# Refining a nanobody against a VapC family toxin

The target is a VapC family toxin from a Microbacteriaceae type II toxin-antitoxin system: MSGVVIDNSAAVLLSAQATFPLDGAPHYAPELIDIEYASALRKLVMRGTLEASEASQYIEDWSANSLIRCNHTMLLTRIWALRNNITPYDATYVALAEALEVPLVTADRRLAHGAAAYCDVITVGDDGAESL

The starting nanobody is: QVQLQESGGGLVQAGGSLRLSCAASGRKISYLSVGWFRQAPGKEREFVAAVRALGSSTYYADSVKGRFTISRDNAKNTVFLQMNSLKPEDTAVYYCAGVMTVDPLTRPSEADYWGKGTQVTVSS

Co-folded model of the target and the binder:
Amino acid sequence: MSGVVIDNSAAVLLSAQATFPLDGAPHYAPELIDIEYASALRKLVMRGTLEASEASQYIEDWSANSLIRCNHTMLLTRIWALRNNITPYDATYVALAEALEVPLVTADRRLAHGAAAYCDVITVGDDGAESL
Amino acid sequence: QVQLQESGGGLVQAGGSLRLSCAASGRKISYLSVGWFRQAPGKEREFVAAVRALGSSTYYADSVKGRFTISRDNAKNTVFLQMNSLKPEDTAVYYCAGVMTVDPLTRPSEADYWGKGTQVTVSS
Repeated sequence: MSGVVIDNSAAVLLSAQATFPLDGAPHYAPELIDIEYASALRKLVMRGTLEASEASQYIEDWSANSLIRCNHTMLLTRIWALRNNITPYDATYVALAEALEVPLVTADRRLAHGAAAYCDVITVGDDGAESL
Repeated sequence: QVQLQESGGGLVQAGGSLRLSCAASGRKISYLSVGWFRQAPGKEREFVAAVRALGSSTYYADSVKGRFTISRDNAKNTVFLQMNSLKPEDTAVYYCAGVMTVDPLTRPSEADYWGKGTQVTVSS
């Protein structure tokens, strides 16, 4: 399968850099990413690092993107199997990457380390996790 | 894991051209940010050119802009460095390097994988 699974940390970073989507391949994510994306923007607005009108624009752009959303239900057995090493919120991304046999793209260095046993991991923004 | 192998080095007269290849095995070249670095005798490795993972963005050292072109061929699992208008100061061992990140590989300390190098000699 060609393509990548992108997690919320990478989605937010690449959106802020105006580089989403990455070139040349389909982008996949669990449907959960839409809620996590909105939650991350809400936190940035509450912290004063993003204006509400800017966050609304990010939401509008996100709702029109070409990201392929995937159902979680088929992944639940694998998410549960990973529970002692990776939170279910993160495990849904890892399980999807495993199932599609594609890499996981993430800006979260802890997830990148924990996921490496299960799928190829490509990082983005090597120390940007603190600024997200 | 990942192995990188350079080829295409040699002796060329000033003003000439060479094309270097960096063939990857173990993983798809598209998963790697790939950088070319060079080392002249008595000097440290210096950045030449890079192409990022999962994209077509390219980056060049000022000393090679307009003369060198980096490209990636995913079907051949290979990154190329086209070197035109070569100068004697381009004489060095050229190394291919890689790392699994979207960020451009412009510093030697950030590379996880290194080729063994290929000699380029530009005669005046």

The site centres on the target's Val121–Val124 strand, flanked by Asp120 and the acidic Gly125–Asp127 loop. The nanobody's CDR3 pairs backbone to backbone with this strand, CDR1 reaches target Pro103 and Asp120, and CDR2 meets the target loop carrying Leu22 and Asp23.

All structures and outcomes here are computed predictions, not measurements. Numbering is sequential along each chain rather than by an antibody scheme, and every replacement is in the nanobody.

## Round 1: Met100 to Ile

In CDR3, Met100 rests against target Asp120 while its backbone pairs with target Thr123. With Ile, the design ranks far below the start, which remains the working design. No reliable binding arrangement emerges; perhaps a side chain branched beside the backbone fits poorly where flexible Met sits.

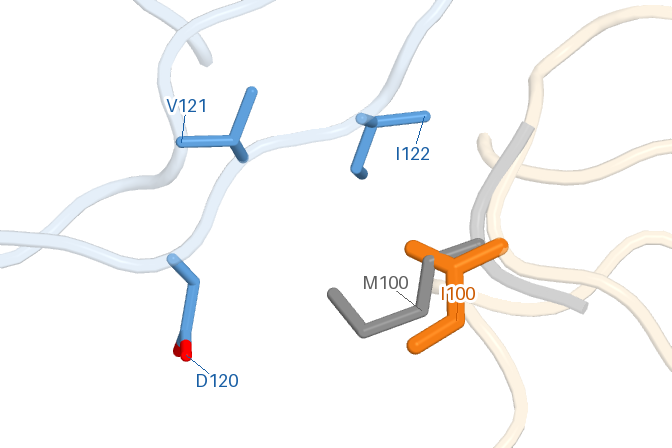
Met100 to Ile near target Asp120, Val121 and Ile122, with the old side chain gray, the new one orange and target residues blue. Here and below, any dashes link polar atoms that lie close in one sampled model; the text goes by what most predictions agree on, which may be fewer bonds.

## Round 2: Arg27 to Lys, Ser56 to Gly, Val102 to Ile

Arg27 in CDR1 forms a salt bridge with target Asp120, Ser56 in CDR2 hydrogen-bonds to target Asp23, and Val102 in CDR3 touches target Leu22 and Val124. The modelled interface improves, and this becomes the working design.

Lys27 keeps the bridge. Gly56 only grazes Asp23, but the nanobody's Gly55 gains a backbone bond to it. Ile102 additionally reaches target Ile122, so fuller hydrophobic packing may help, although no replacement is isolated.

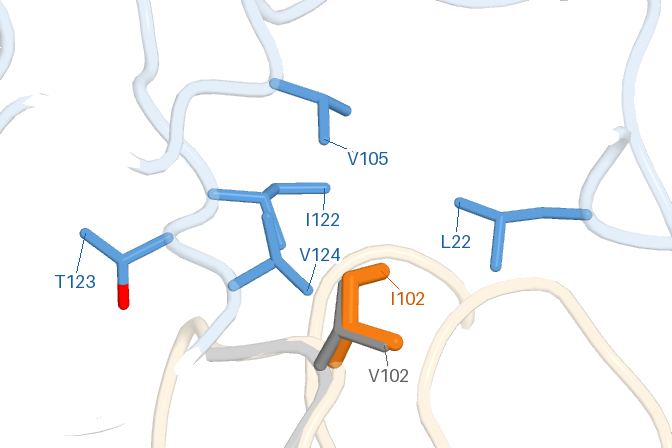
Val102 to Ile among target Leu22, Ile122 and Val124.

## Round 3: Gly56 to Ser, Met100 to Leu, Ile102 to Leu

Gly56 skims target Asp23, Met100 touches target Asp120, and Ile102 covers target Leu22, Ile122 and Val124. The variant is predicted to bind worse and is set aside.

Leu100 contacts Ile122 instead of Asp120, and Leu102 adds target Leu14. Meanwhile the nanobody's Leu54 leaves target Val4 and Ile122 for Leu22. This rearranged packing may cost more than it gains.

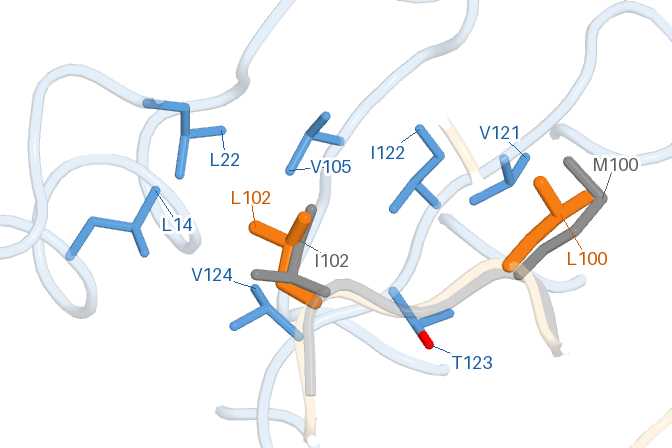
Ile102 to Leu and Met100 to Leu near target Leu14, Leu22, Ile122 and Val124.

## Round 4: Asp112 to Lys

Asp112 in CDR3 has no persistent contact with the target. Reversing its charge ranks higher, and the replacement is carried forward.

Lys112 makes no lasting contact either, though Arg52 in CDR2 gains a hydrogen bond to the backbone of target Asp23. A plausible explanation is that a more positive nanobody suits this acidic site at a distance.

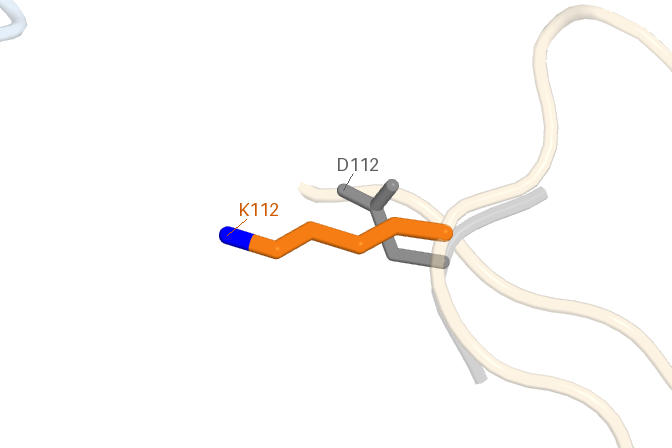
Asp112 to Lys, with no target residue near enough to draw.

## Round 5: Lys28 to Pro, Gly55 to Leu, Thr101 to Ser

Lys28 in CDR1 lacks a regular partner, Gly55 brushes target Asp23 and Gly24, and Thr101 in CDR3 hydrogen-bonds to target Thr123. The ranking hardly moves, so the working design stays.

Pro28 remains unengaged and Ser101 keeps the bonds. Leu55 gains packing and a backbone bond with target Leu22, while the nanobody's Arg52 loses its hydrogen bond and salt bridge to Asp23. These changes may cancel.

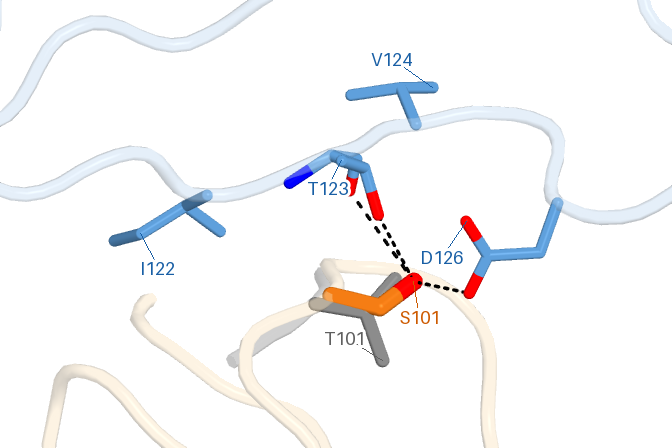
Thr101 to Ser beside target Thr123, Val124 and Asp126.

## Round 6: Thr101 to Ser

Thr101 bonds to both the backbone and side chain of target Thr123. Ser alone leaves the modelled interface about as good as before and is not adopted. It retains the bond to the backbone, suggesting that threonine's methyl group contributes little.

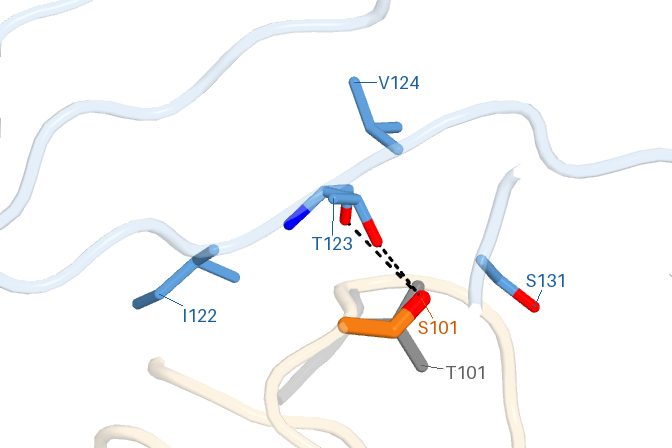
Thr101 to Ser beside target Ile122, Thr123 and Val124.

## Round 7: Lys27 to Arg, Gly56 to Arg, Asp103 to Ile

Lys27 pairs with target Asp120, Gly56 lies at the edge of target Asp23, and Asp103 in CDR3 hydrogen-bonds to the backbone of target Gly125. Together the replacements are predicted to weaken binding greatly, and they are dropped.

Arg27 keeps its bridge and Arg56 forms one with Asp23, but the nanobody's Arg52 loses that partner. Ile103 touches Gly125 without the hydrogen bond. Competition between the CDR2 arginines or the missing carboxylate could be responsible.

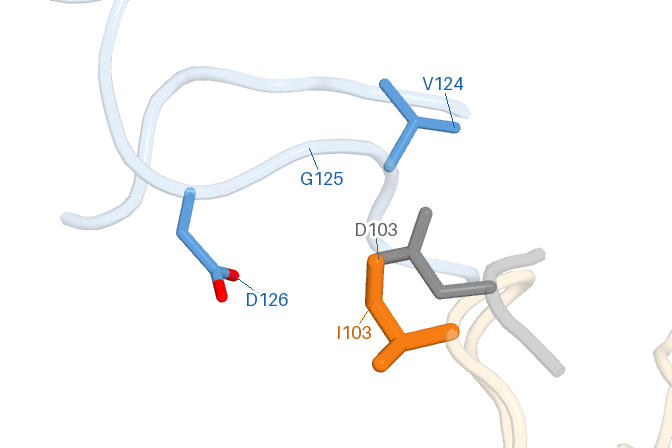
Asp103 to Ile beside target Val124, Gly125 and Asp126.

## Round 8: Lys27 to Leu, Leu54 to Lys, Asp103 to Ser

Lys27 bridges to target Asp120, Leu54 in CDR2 nestles against target Val4 and Ile122, and Asp103 bonds to target Gly125. This variant ranks far lower and is discarded.

Its placement is too uncertain to assign contacts. Removing a salt bridge and putting charge on a hydrophobic patch are both likely penalties, but they cannot be separated here.

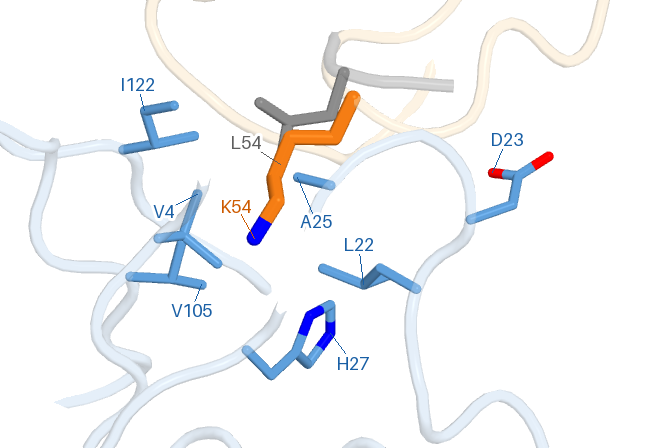
Leu54 to Lys, overlaid on the earlier design's pose, near target Val4, Leu22 and Ile122.

## Round 9: Leu54 to Arg, Gly55 to Arg, Thr101 to Tyr

Leu54 covers target Val4 and Ile122, Gly55 skirts target Asp23 and Gly24, and Thr101 bonds to target Thr123. The modelled interface deteriorates sharply, leaving the working design in place.

Again there is no dependable arrangement. Both variants with a charged residue at 54 fare badly, consistent with a hydrophobic preference, though bulk at 55 or 101 could also interfere.

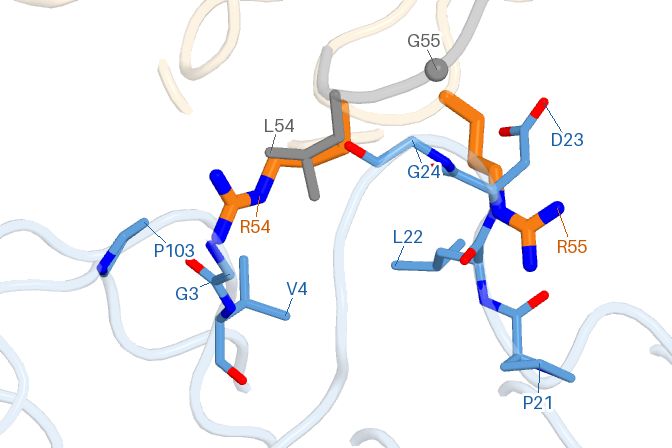
Leu54 to Arg and Gly55 to Arg, overlaid on the earlier design's pose, near target Val4, Leu22, Asp23 and Gly24.

## Round 10: Ile102 to Gln

Ile102 sits among target Leu22, Ile122 and Val124. The Gln variant is predicted to bind much worse and is not kept.

Gln102 preserves backbone pairing with target Thr123 but loses Ile122, and the nanobody's Arg52 releases target Asp23. A polar amide probably pays to shed water among side chains that offer it no hydrogen bonds.

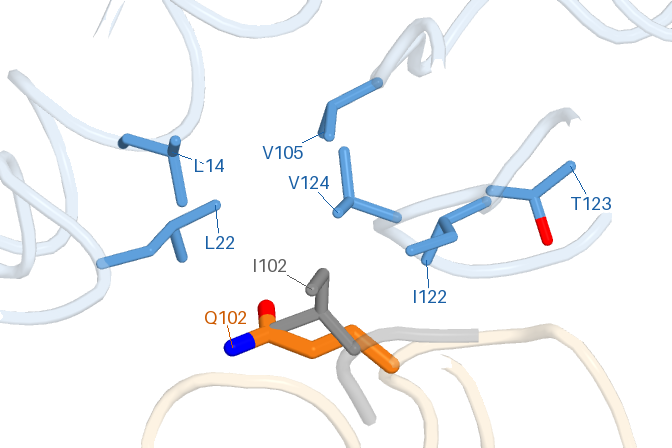
Ile102 to Gln among target Leu22, Ile122 and Val124.

## Round 11: Ser33 to Thr, Thr101 to Ser, Glu110 to Gln

Ser33 in CDR1 and Glu110 in CDR3 have no lasting target contacts, while Thr101 bonds to target Thr123. The combination ranks higher and becomes the working design.

Thr33 stays unengaged, Ser101 adds a bond to target Asp126, and Gln110 grazes target Asp127. The nanobody's Asp103 gains contact with target Val124 and a bond to the Asp126 backbone. Since Ser101 alone is neutral, removing negative charge near the acidic loop is an attractive explanation, but it is not tested separately.

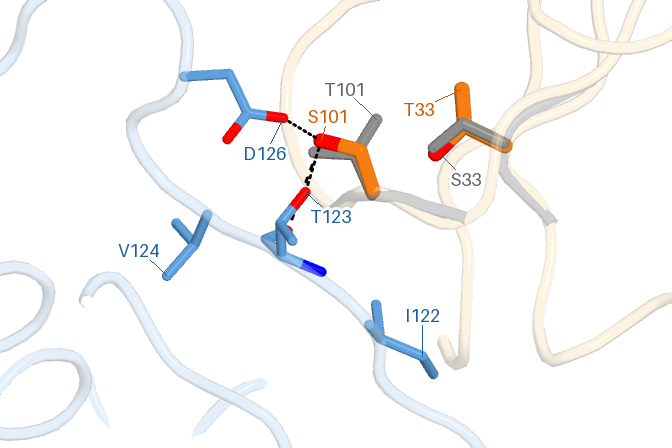
Thr101 to Ser and Ser33 to Thr, with target Thr123, Val124 and Asp126.

## Round 12: Tyr31 to Leu, Ser101 to Glu, Arg107 to Trp

Tyr31 in CDR1 lies against target Pro103, Asp120 and Ile122. Ser101 bonds to target Thr123 and Asp126, and Arg107 in CDR3 forms a salt bridge with target Asp127. Predicted binding falls steeply, so none of the replacements is retained.

The complex cannot be placed with confidence. Adding a carboxylate and removing a positive charge probably disfavors the acidic loop, and losing the tyrosine ring may compound this.

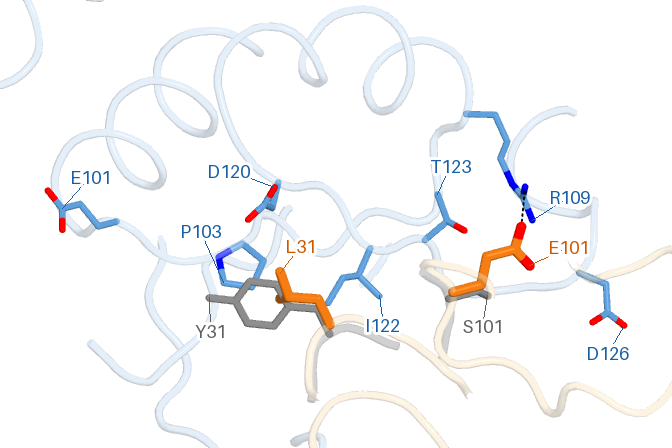
Tyr31 to Leu and Ser101 to Glu near target Pro103, Asp120, Thr123 and Asp126.

## Round 13: Lys27 to Arg, Arg52 to Leu, Met100 to Thr

Lys27 and Met100 both contact target Asp120, while Arg52 touches target Leu22 and bonds to target Asp23. The result ranks far below the working design and is set aside.

Arg27 keeps the salt bridge, but Leu52 disengages and Thr100 retains only its backbone bonds to target Thr123. Like Ile in round 1, Thr branches beside the backbone, which may add to the cost of losing Arg52.

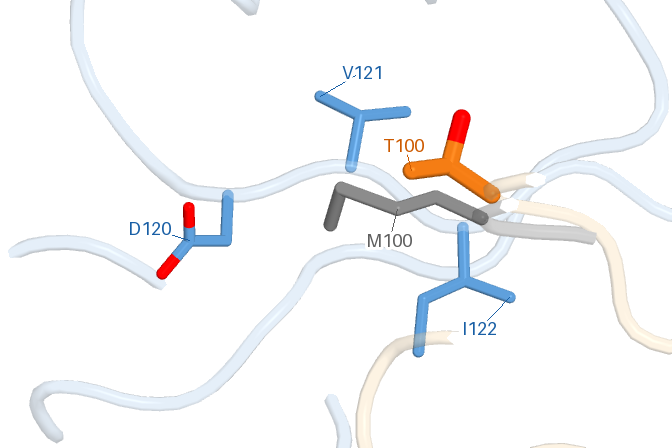
Met100 to Thr near target Asp120, Val121 and Ile122.

## Round 14: Arg52 to Lys, Gly56 to Val, Ser57 to Asp

In CDR2, Arg52 holds target Asp23 through a salt bridge and a hydrogen bond, while Gly56 and Ser57 lightly touch it. The modelled interface deteriorates, and the working design stands.

None of the new residues maintains target contact. Lys may lack arginine's reach and bonding geometry, or Asp57 may repel Asp23.

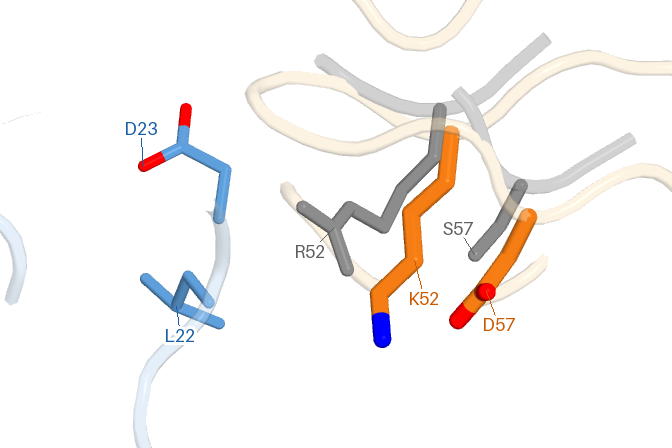
Arg52 to Lys and Ser57 to Asp near target Leu22 and Asp23.

## Round 15: Tyr31 to Phe

Tyr31 leans on target Pro103, Asp120 and Ile122. Removing its hydroxyl is predicted to weaken binding, so Tyr stays. Phe31 touches the same residues, and the contacts do not explain the difference.

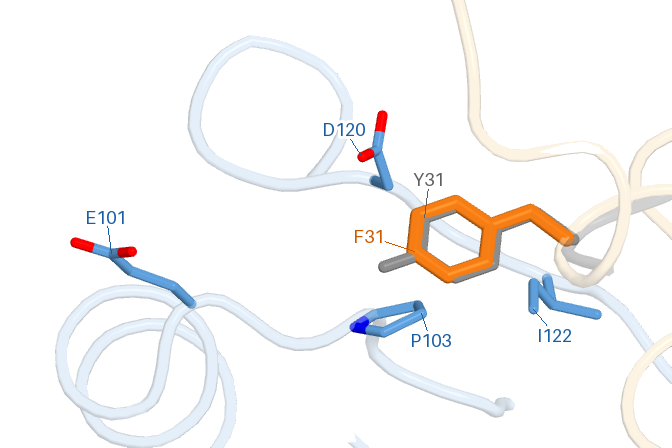
Tyr31 to Phe near target Pro103, Asp120 and Ile122.

## The resulting design

The best design comes from round 11 and ranks far above the start, with a confidently predicted interface. It carries Arg27 to Lys, Ser33 to Thr, Ser56 to Gly, Thr101 to Ser, Val102 to Ile, Glu110 to Gln and Asp112 to Lys.

Its sequence is: QVQLQESGGGLVQAGGSLRLSCAASGKKISYLTVGWFRQAPGKEREFVAAVRALGGSTYYADSVKGRFTISRDNAKNTVFLQMNSLKPEDTAVYYCAGVMSIDPLTRPSQAKYWGKGTQVTVSS

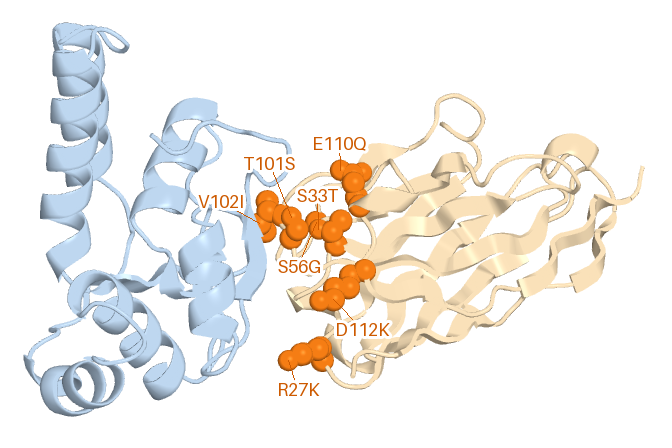
The final complex, with the target pale blue, the nanobody pale orange and side chains differing from the start as orange spheres.

## What this target wants

The predictions favor a CDR3 whose backbone pairs with target Thr123, with Met at 100, a small hydroxyl side chain at 101, and hydrophobic Ile at 102 against target Leu22, Ile122 and Val124. Nearby, they prefer Tyr over Phe at nanobody position 31 and, judging from combined replacements, a nonpolar Leu at 54.

Around this core, the favored design matches the target's acids with positive charges: Lys27 to Asp120, Arg52 to Asp23 and Arg107 to Asp127. Lys outranks Asp at 112 even without direct contact. Yet the nanobody's Asp103 appears worth keeping for its bonds to the target backbone, despite neighboring negative charge.

The clearest things to avoid are Ile at 100 and polar Gln at 102. Combined replacements also caution against charge at 54, bulky or acidic residues at 101, and losing Arg52.